Client: My target is a Streptomyces protein of peptidase inhibitor family I36. The site covers several strands, nearby loops and part of a helix.

Target sequence: MFIRTEQVFELQGDLMDFARRASSAGVALGISASALVFSSAAPSNAAATADPCAGKSETYAIKTYTRNFQAVPLRCGTSTWGYRHIVAKHGFNDSQTANTVARGRQSFGFYYTNLNQCPPMTFKVVFNDGALGGTGVRPQGIITAYYQPGHITSIAHTKNPSAC

Starting 82-residue minibinder: SKAEKKLKKNFEKLAKKLEKLLKKEKKPKVRSLIKKVIKALKEVNVKDTAKYSLDLLSNTDSDEVEDKALDLREIMEDYASQ

Predicted complex (target, then binder):
Amino acid sequence: MFIRTEQVFELQGDLMDFARRASSAGVALGISASALVFSSAAPSNAAATADPCAGKSETYAIKTYTRNFQAVPLRCGTSTWGYRHIVAKHGFNDSQTANTVARGRQSFGFYYTNLNQCPPMTFKVVFNDGALGGTGVRPQGIITAYYQPGHITSIAHTKNPSAC
Amino acid sequence: SKAEKKLKKNFEKLAKKLEKLLKKEKKPKVRSLIKKVIKALKEVNVKDTAKYSLDLLSNTDSDEVEDKALDLREIMEDYASQ
Repeated sequence: MFIRTEQVFELQGDLMDFARRASSAGVALGISASALVFSSAAPSNAAATADPCAGKSETYAIKTYTRNFQAVPLRCGTSTWGYRHIVAKHGFNDSQTANTVARGRQSFGFYYTNLNQCPPMTFKVVFNDGALGGTGVRPQGIITAYYQPGHITSIAHTKNPSAC
Repeated sequence: SKAEKKLKKNFEKLAKKLEKLLKKEKKPKVRSLIKKVIKALKEVNVKDTAKYSLDLLSNTDSDEVEDKALDLREIMEDYASQ
């Protein structure tokens, strides 16, 4: 979790950096080049790798799934939609999302897979193939993805068996 | 048609629930979207309902509003499968 303000290196971090760039150019100059070479233990990217959306805009697509040659991007989004929302609210299941986009049944604005398990569940992927409002980015892509109790049938959508 | 009557009945139920949630909602953008969804539900305008429910779902941080937006999409799926 990065709490901070980037502007700084608040004066103390700037001080460390200043010592090296007191030559203003420490920045461009010897310390930076050499330090980069010796900084093979640079800050771990483990957190960035674990969160592919760290530092990314809401429109950045971390993955693009495919259905019948159509691209279905999963964008970083915000706390209310996209990858950030899914991880925070539902948990992200990449293989199930990919399978449901590629091979699931399509309904009015979502794809779904009825899962053979006990109790029965359905995995749903809600998407928008139009523009993300106010940005011009198109398509918005996956809004949310989650498990729901029961199975969906094309005839009766009210069949939600709670048991096996 | 029976399917249209069922849709209208379910839309009216959802509109009433969203009206209650509108009273609690303070974020102007979300309030505007809830109002647009309610209007579309009362007009039984399936295309506008589908559009604004996606926008609402993308912008709400309320679990109750999200649940109703998802319920609405299930109702529209049932209608479209008739």

Consultant: The binder meets that site with helices 3 and 4. Every structure and every effect on binding here comes from computation, not experiment.

Client: The first step is A50->E/R73->N/E74->D. On helix 3, A50 touches target F108; on helix 4, R73 hydrogen-bonds to that residue's backbone and E74 salt-bridges target K124. Is the binder worse afterward?

Consultant: No, it is predicted to bind better, and all three swaps stay. E50 still touches F108, N73 rests on target F110, and D74 only grazes the target. No single swap can take the credit.

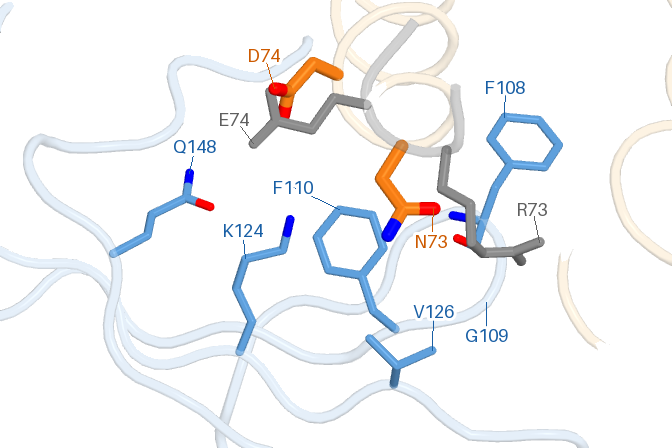
R73->N/E74->D near target F108, F110 and K124, with old side chains gray, new ones orange and target residues blue. Here and below, any dashes link polar atoms that lie close in one sampled model; the discussion ignores those that don't recur across predictions.

Client: On helix 3, L54 lies against target N128 and I143. What would you expect from L54->F?

Consultant: Probably stronger binding, making this the best design so far. F54 keeps both contacts and adds target G109, F110 and V126, so it may fill this patch better than leucine.

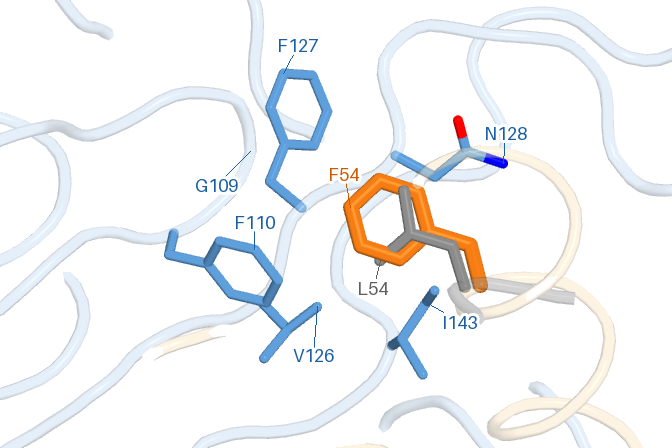
L54->F among target G109, F110, V126, N128 and I143.

Client: D74 now salt-bridges target K124. Does D74->S lose affinity?

Consultant: No, predicted affinity is preserved, though D74 stays. Serine makes no lasting contact, but binder N73 gains a hydrogen bond to K124, which may compensate.

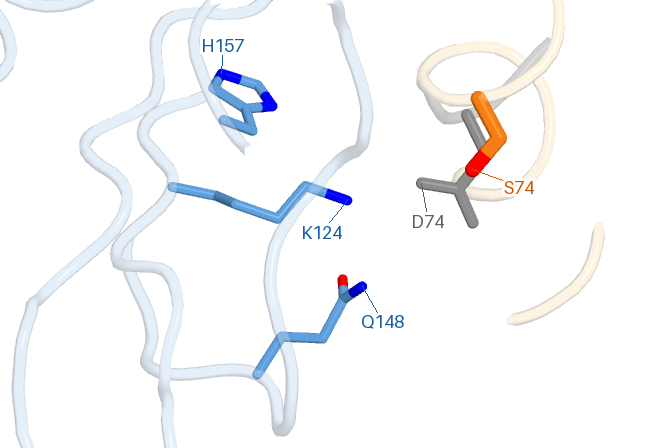
D74->S near target K124, Q148 and H157.

Client: Loop residue D61 brushes target T80, while L70 and L72 on helix 4 touch target Y146 and F110 respectively. Is D61->P/L70->F/L72->Y a stronger binder?

Consultant: No, it is predicted to be far weaker, and no reliable bound arrangement emerges. Proline may strain the loop, or the rings may crowd the interface; the effects can't be separated.

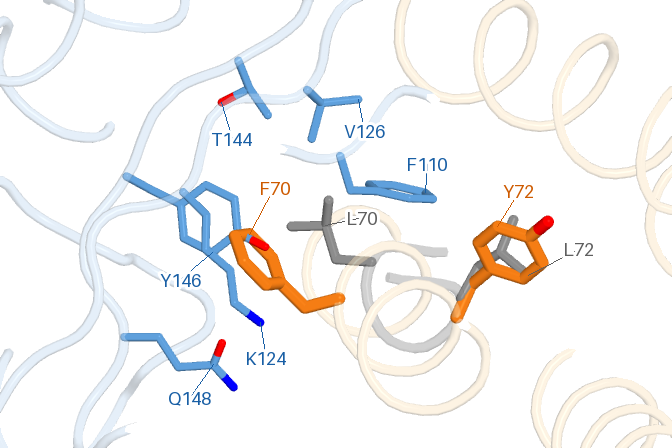
L70->F/L72->Y overlaid on the earlier pose, near target F110 and Y146.

Client: On helix 4, E66 hydrogen-bonds to target H85 and salt-bridges target K89. E66->M: good idea or bad for binding?

Consultant: Bad idea; predicted binding drops sharply. Methionine only skims target H85 and T144, and the binder shifts. A polar partner for this target helix probably helps set the binder's position.

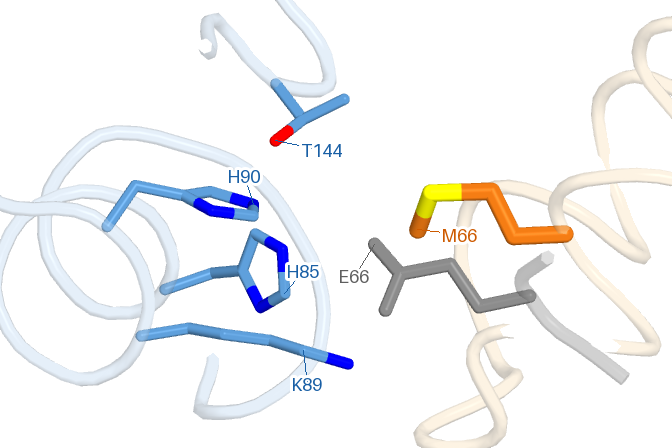
E66->M near target H85, K89, H90 and T144.

Client: S58, on helix 3, touches target W81 and hydrogen-bonds to target Q140, with a backbone hydrogen bond to target T80. Does S58->Y bind worse than the best design so far?

Consultant: Yes, far worse in the prediction, with no dependable placement. Tyrosine is probably too bulky for a spot where a small polar residue fits.

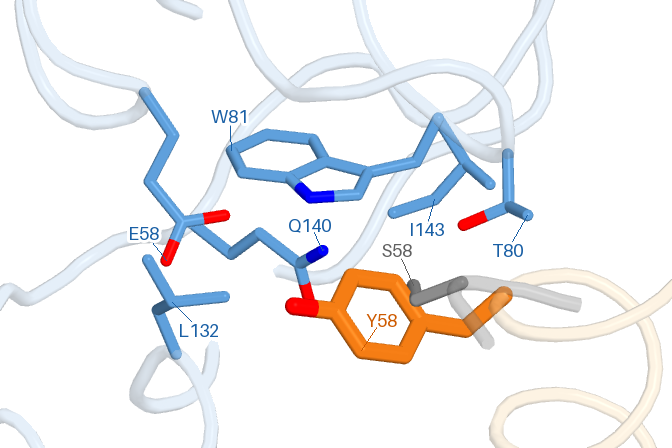
S58->Y near target T80, W81 and Q140.

Client: On helix 4, E77 salt-bridges target R105, hydrogen-bonds to target Y112 and touches target I152. What should E77->L do to binding?

Consultant: I'd expect it to weaken. Leucine keeps only the I152 contact, suggesting that the carboxylate's polar bonds matter.

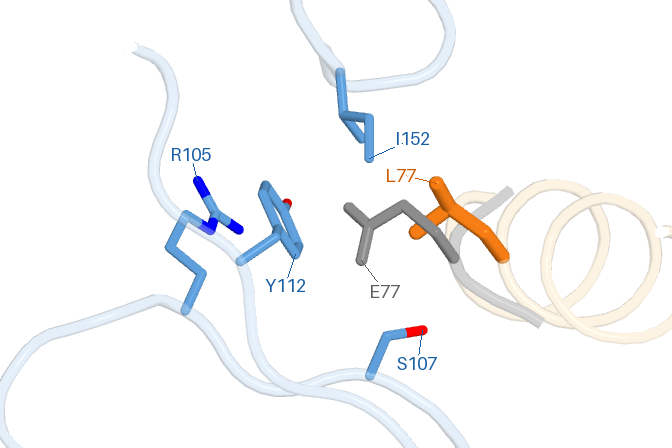
E77->L near target R105, Y112 and I152.

Client: K68, also on helix 4, has no stable target contact. Does K68->L lose affinity?

Consultant: Yes, a great deal of predicted affinity is lost. Leucine makes no stable contact either. Elsewhere, binder F54 loses target F110 and binder L70 loses target Y146, but nothing at position 68 explains why.

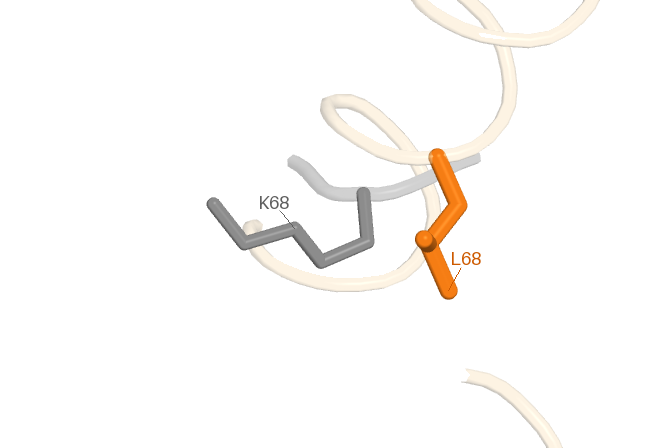
K68->L, with no target residue close enough to draw.

Client: F54 covers the target patch around V126, nearby L57 grazes it, and L70 touches target Y146. Is F54->R/L57->Y/L70->H stronger?

Consultant: No, it is modelled as much weaker, without a trustworthy pose. Burying arginine's charge in a largely nonpolar patch could be costly, though either other swap may contribute.

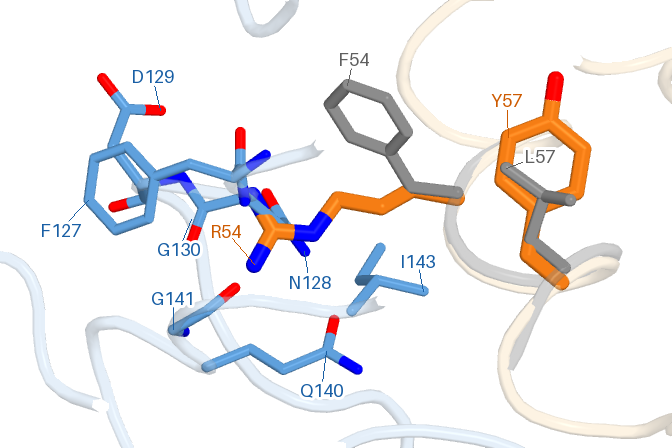
F54->R/L57->Y overlaid on the earlier pose, near target N128, Q140 and I143.

Client: What about L70->D, changing the leucine against target Y146: good idea or bad?

Consultant: Good idea; predicted affinity rises, and this becomes the best design so far. D70 still touches Y146, hydrogen-bonds to it and salt-bridges target K124. A carboxylate seems to suit that hydroxyl and positive charge. Binder E66 meanwhile gives up target H85 and K89, and bonds to target H90.

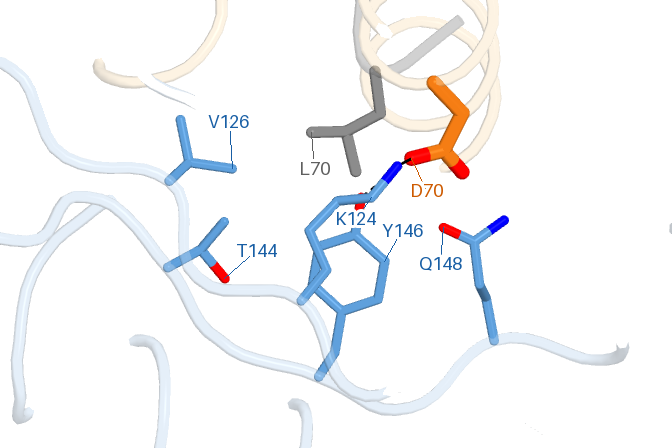
L70->D near target K124, V126 and Y146.

Client: With D70 bonded to target K124 and Y146, does D70->T lose affinity?

Consultant: Yes, computed affinity falls, so D70 stays. Threonine hydrogen-bonds to both partners but cannot form a salt bridge, which points to the charge being useful.

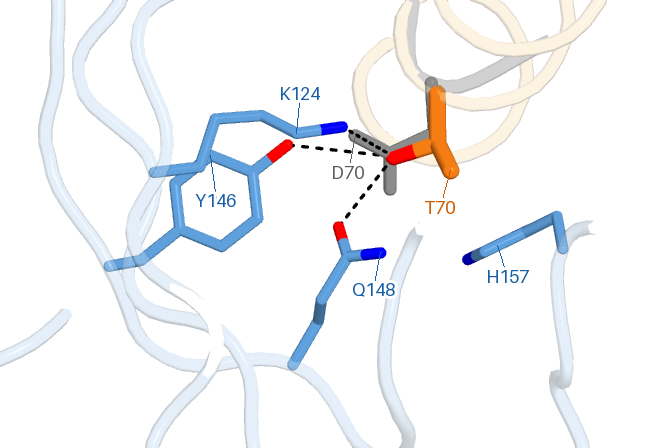
D70->T near target K124 and Y146.

Client: S58 sits against target W81, D61 now makes a backbone hydrogen bond with target K89, and L72 touches target F110. Is the binder worse after S58->L/D61->L/L72->R?

Consultant: Yes, it is predicted to bind far worse, and finds no convincing pose. Crowding at 58 would fit the tyrosine result, but this step doesn't isolate it.

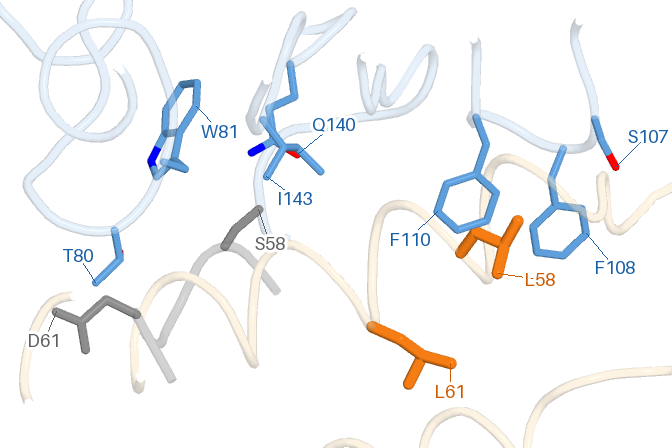
S58->L/D61->L overlaid on the earlier pose, near target T80, W81 and Q140.

Client: E50 touches target F108 and now hydrogen-bonds to the backbone of target G109. What, if anything, should E50->D do?

Consultant: Binding is expected to weaken greatly, and the placement becomes uncertain. Aspartate keeps the charge but is one carbon shorter, so it may fail to reach that backbone.

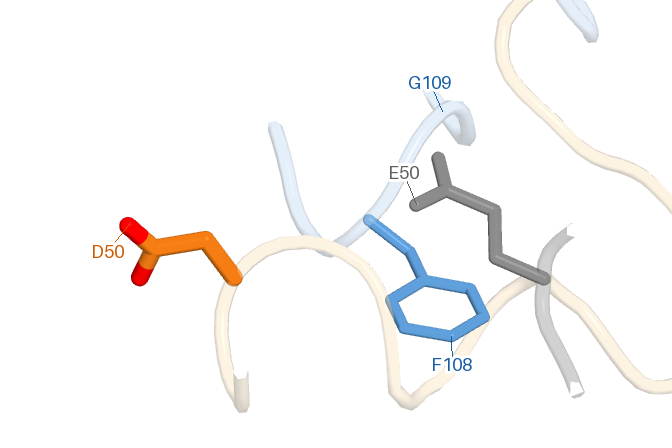
E50->D overlaid on the earlier pose, beside target F108 and G109.

Client: F54 contacts target G109, F110, V126, N128 and I143. Is F54->I a stronger binder?

Consultant: No, it is predicted to bind about as well, and F54 stays. Isoleucine retains only N128, while binder S58 gains target I143 and binder E77 gains target S107. Those gains may compensate; the ring appears dispensable here.

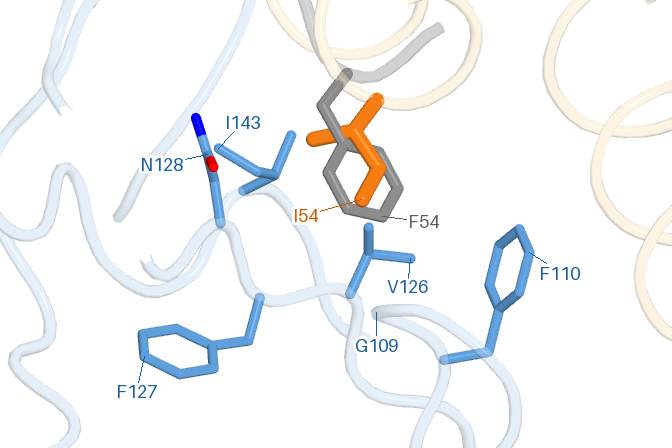
F54->I among target F110, V126, N128 and I143.

Client: E50 holds target F108 and G109, L72 and N73 touch target F110, and N73 bonds to target K124. E50->A/L72->A/N73->M: good idea or bad?

Consultant: Bad idea; modelled binding drops steeply. Neither alanine keeps a steady contact, and M73 merely brushes F108. Losing several holds on one stretch of the target is the likely cause.

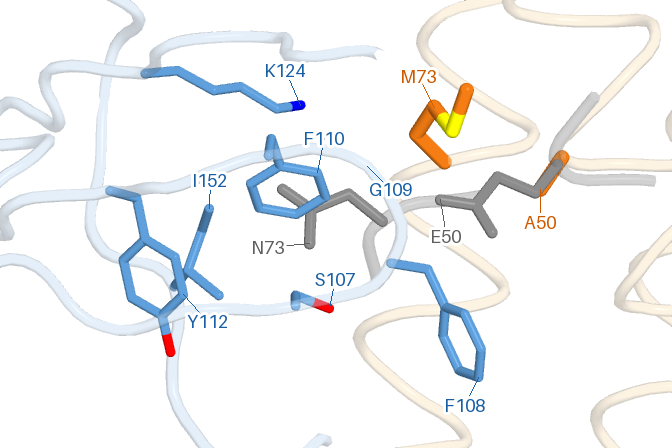
E50->A/N73->M near target F108, G109, F110 and K124.

Client: L57 now rests on target V126 and I143, N73 contacts target F110 and K124, and D74 bonds to target H157 and K159. Is the binder worse after L57->T/N73->L/D74->S?

Consultant: Yes, much worse by prediction. T57 and S74 hardly reach the target, while L73 touches target G109 and F110 without bonding to K124. Lost packing and polar bonds may add up. D74->S was tolerated earlier, but with a different partner and before D70 arrived.

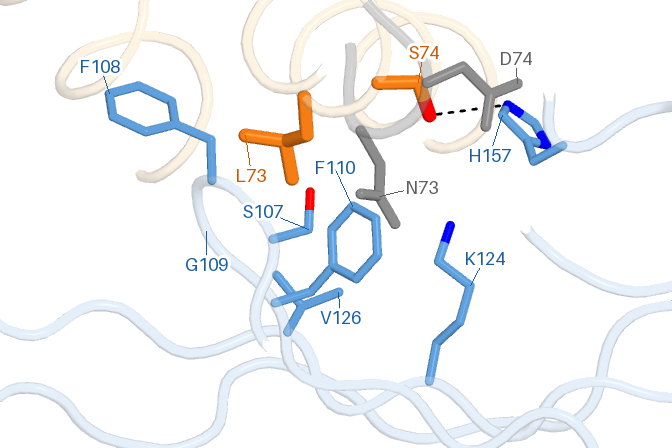
N73->L/D74->S near target G109, F110, K124 and H157.

Client: Near the end of helix 4, S81 touches target S154 and hydrogen-bonds to its backbone. Does S81->T lose affinity?

Consultant: No, computed affinity holds, and S81 stays. Threonine keeps the contact without the hydrogen bond, suggesting that bond adds little.

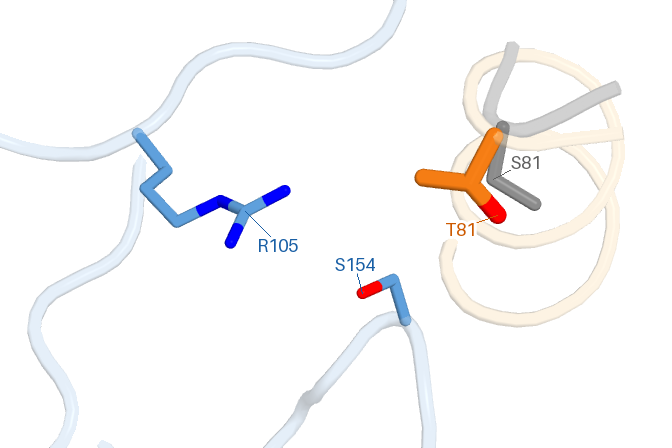
S81->T near target R105 and S154.

Client: Which design is best overall?

Consultant: The one carrying A50->E/L54->F/L70->D/R73->N/E74->D. It is predicted to bind far better than the start, with a confidently modelled interface.

Its sequence: SKAEKKLKKNFEKLAKKLEKLLKKEKKPKVRSLIKKVIKALKEVNVKDTEKYSFDLLSNTDSDEVEDKADDLNDIMEDYASQ

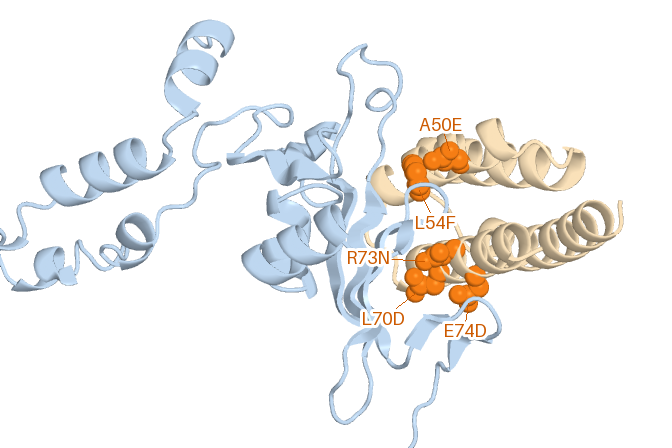
The final complex, with the target pale blue, the binder pale orange and the changed side chains as orange spheres.

Client: So what does this target want from a binder?

Consultant: On helix 3, the predictions favor glutamate's reach at 50, toward target F108 and G109, and a small polar serine at 58, beside target W81 and Q140. Between them, nonpolar residues at 54 and 57 face the target's V126, N128 and I143, with phenylalanine or isoleucine serving at 54.

On helix 4, they favor acids facing basic and polar groups: E66 by the target's histidines, D70 by target K124 and Y146, and E77 by target R105 and Y112. Binder L72 and N73 cover target F110, though their individual worth is unresolved.

They argue against shortening E50, adding bulk at 58, making 66 or 77 nonpolar, or removing the charge at 70. They also favor keeping binder K68, even though it has no lasting contact with the target.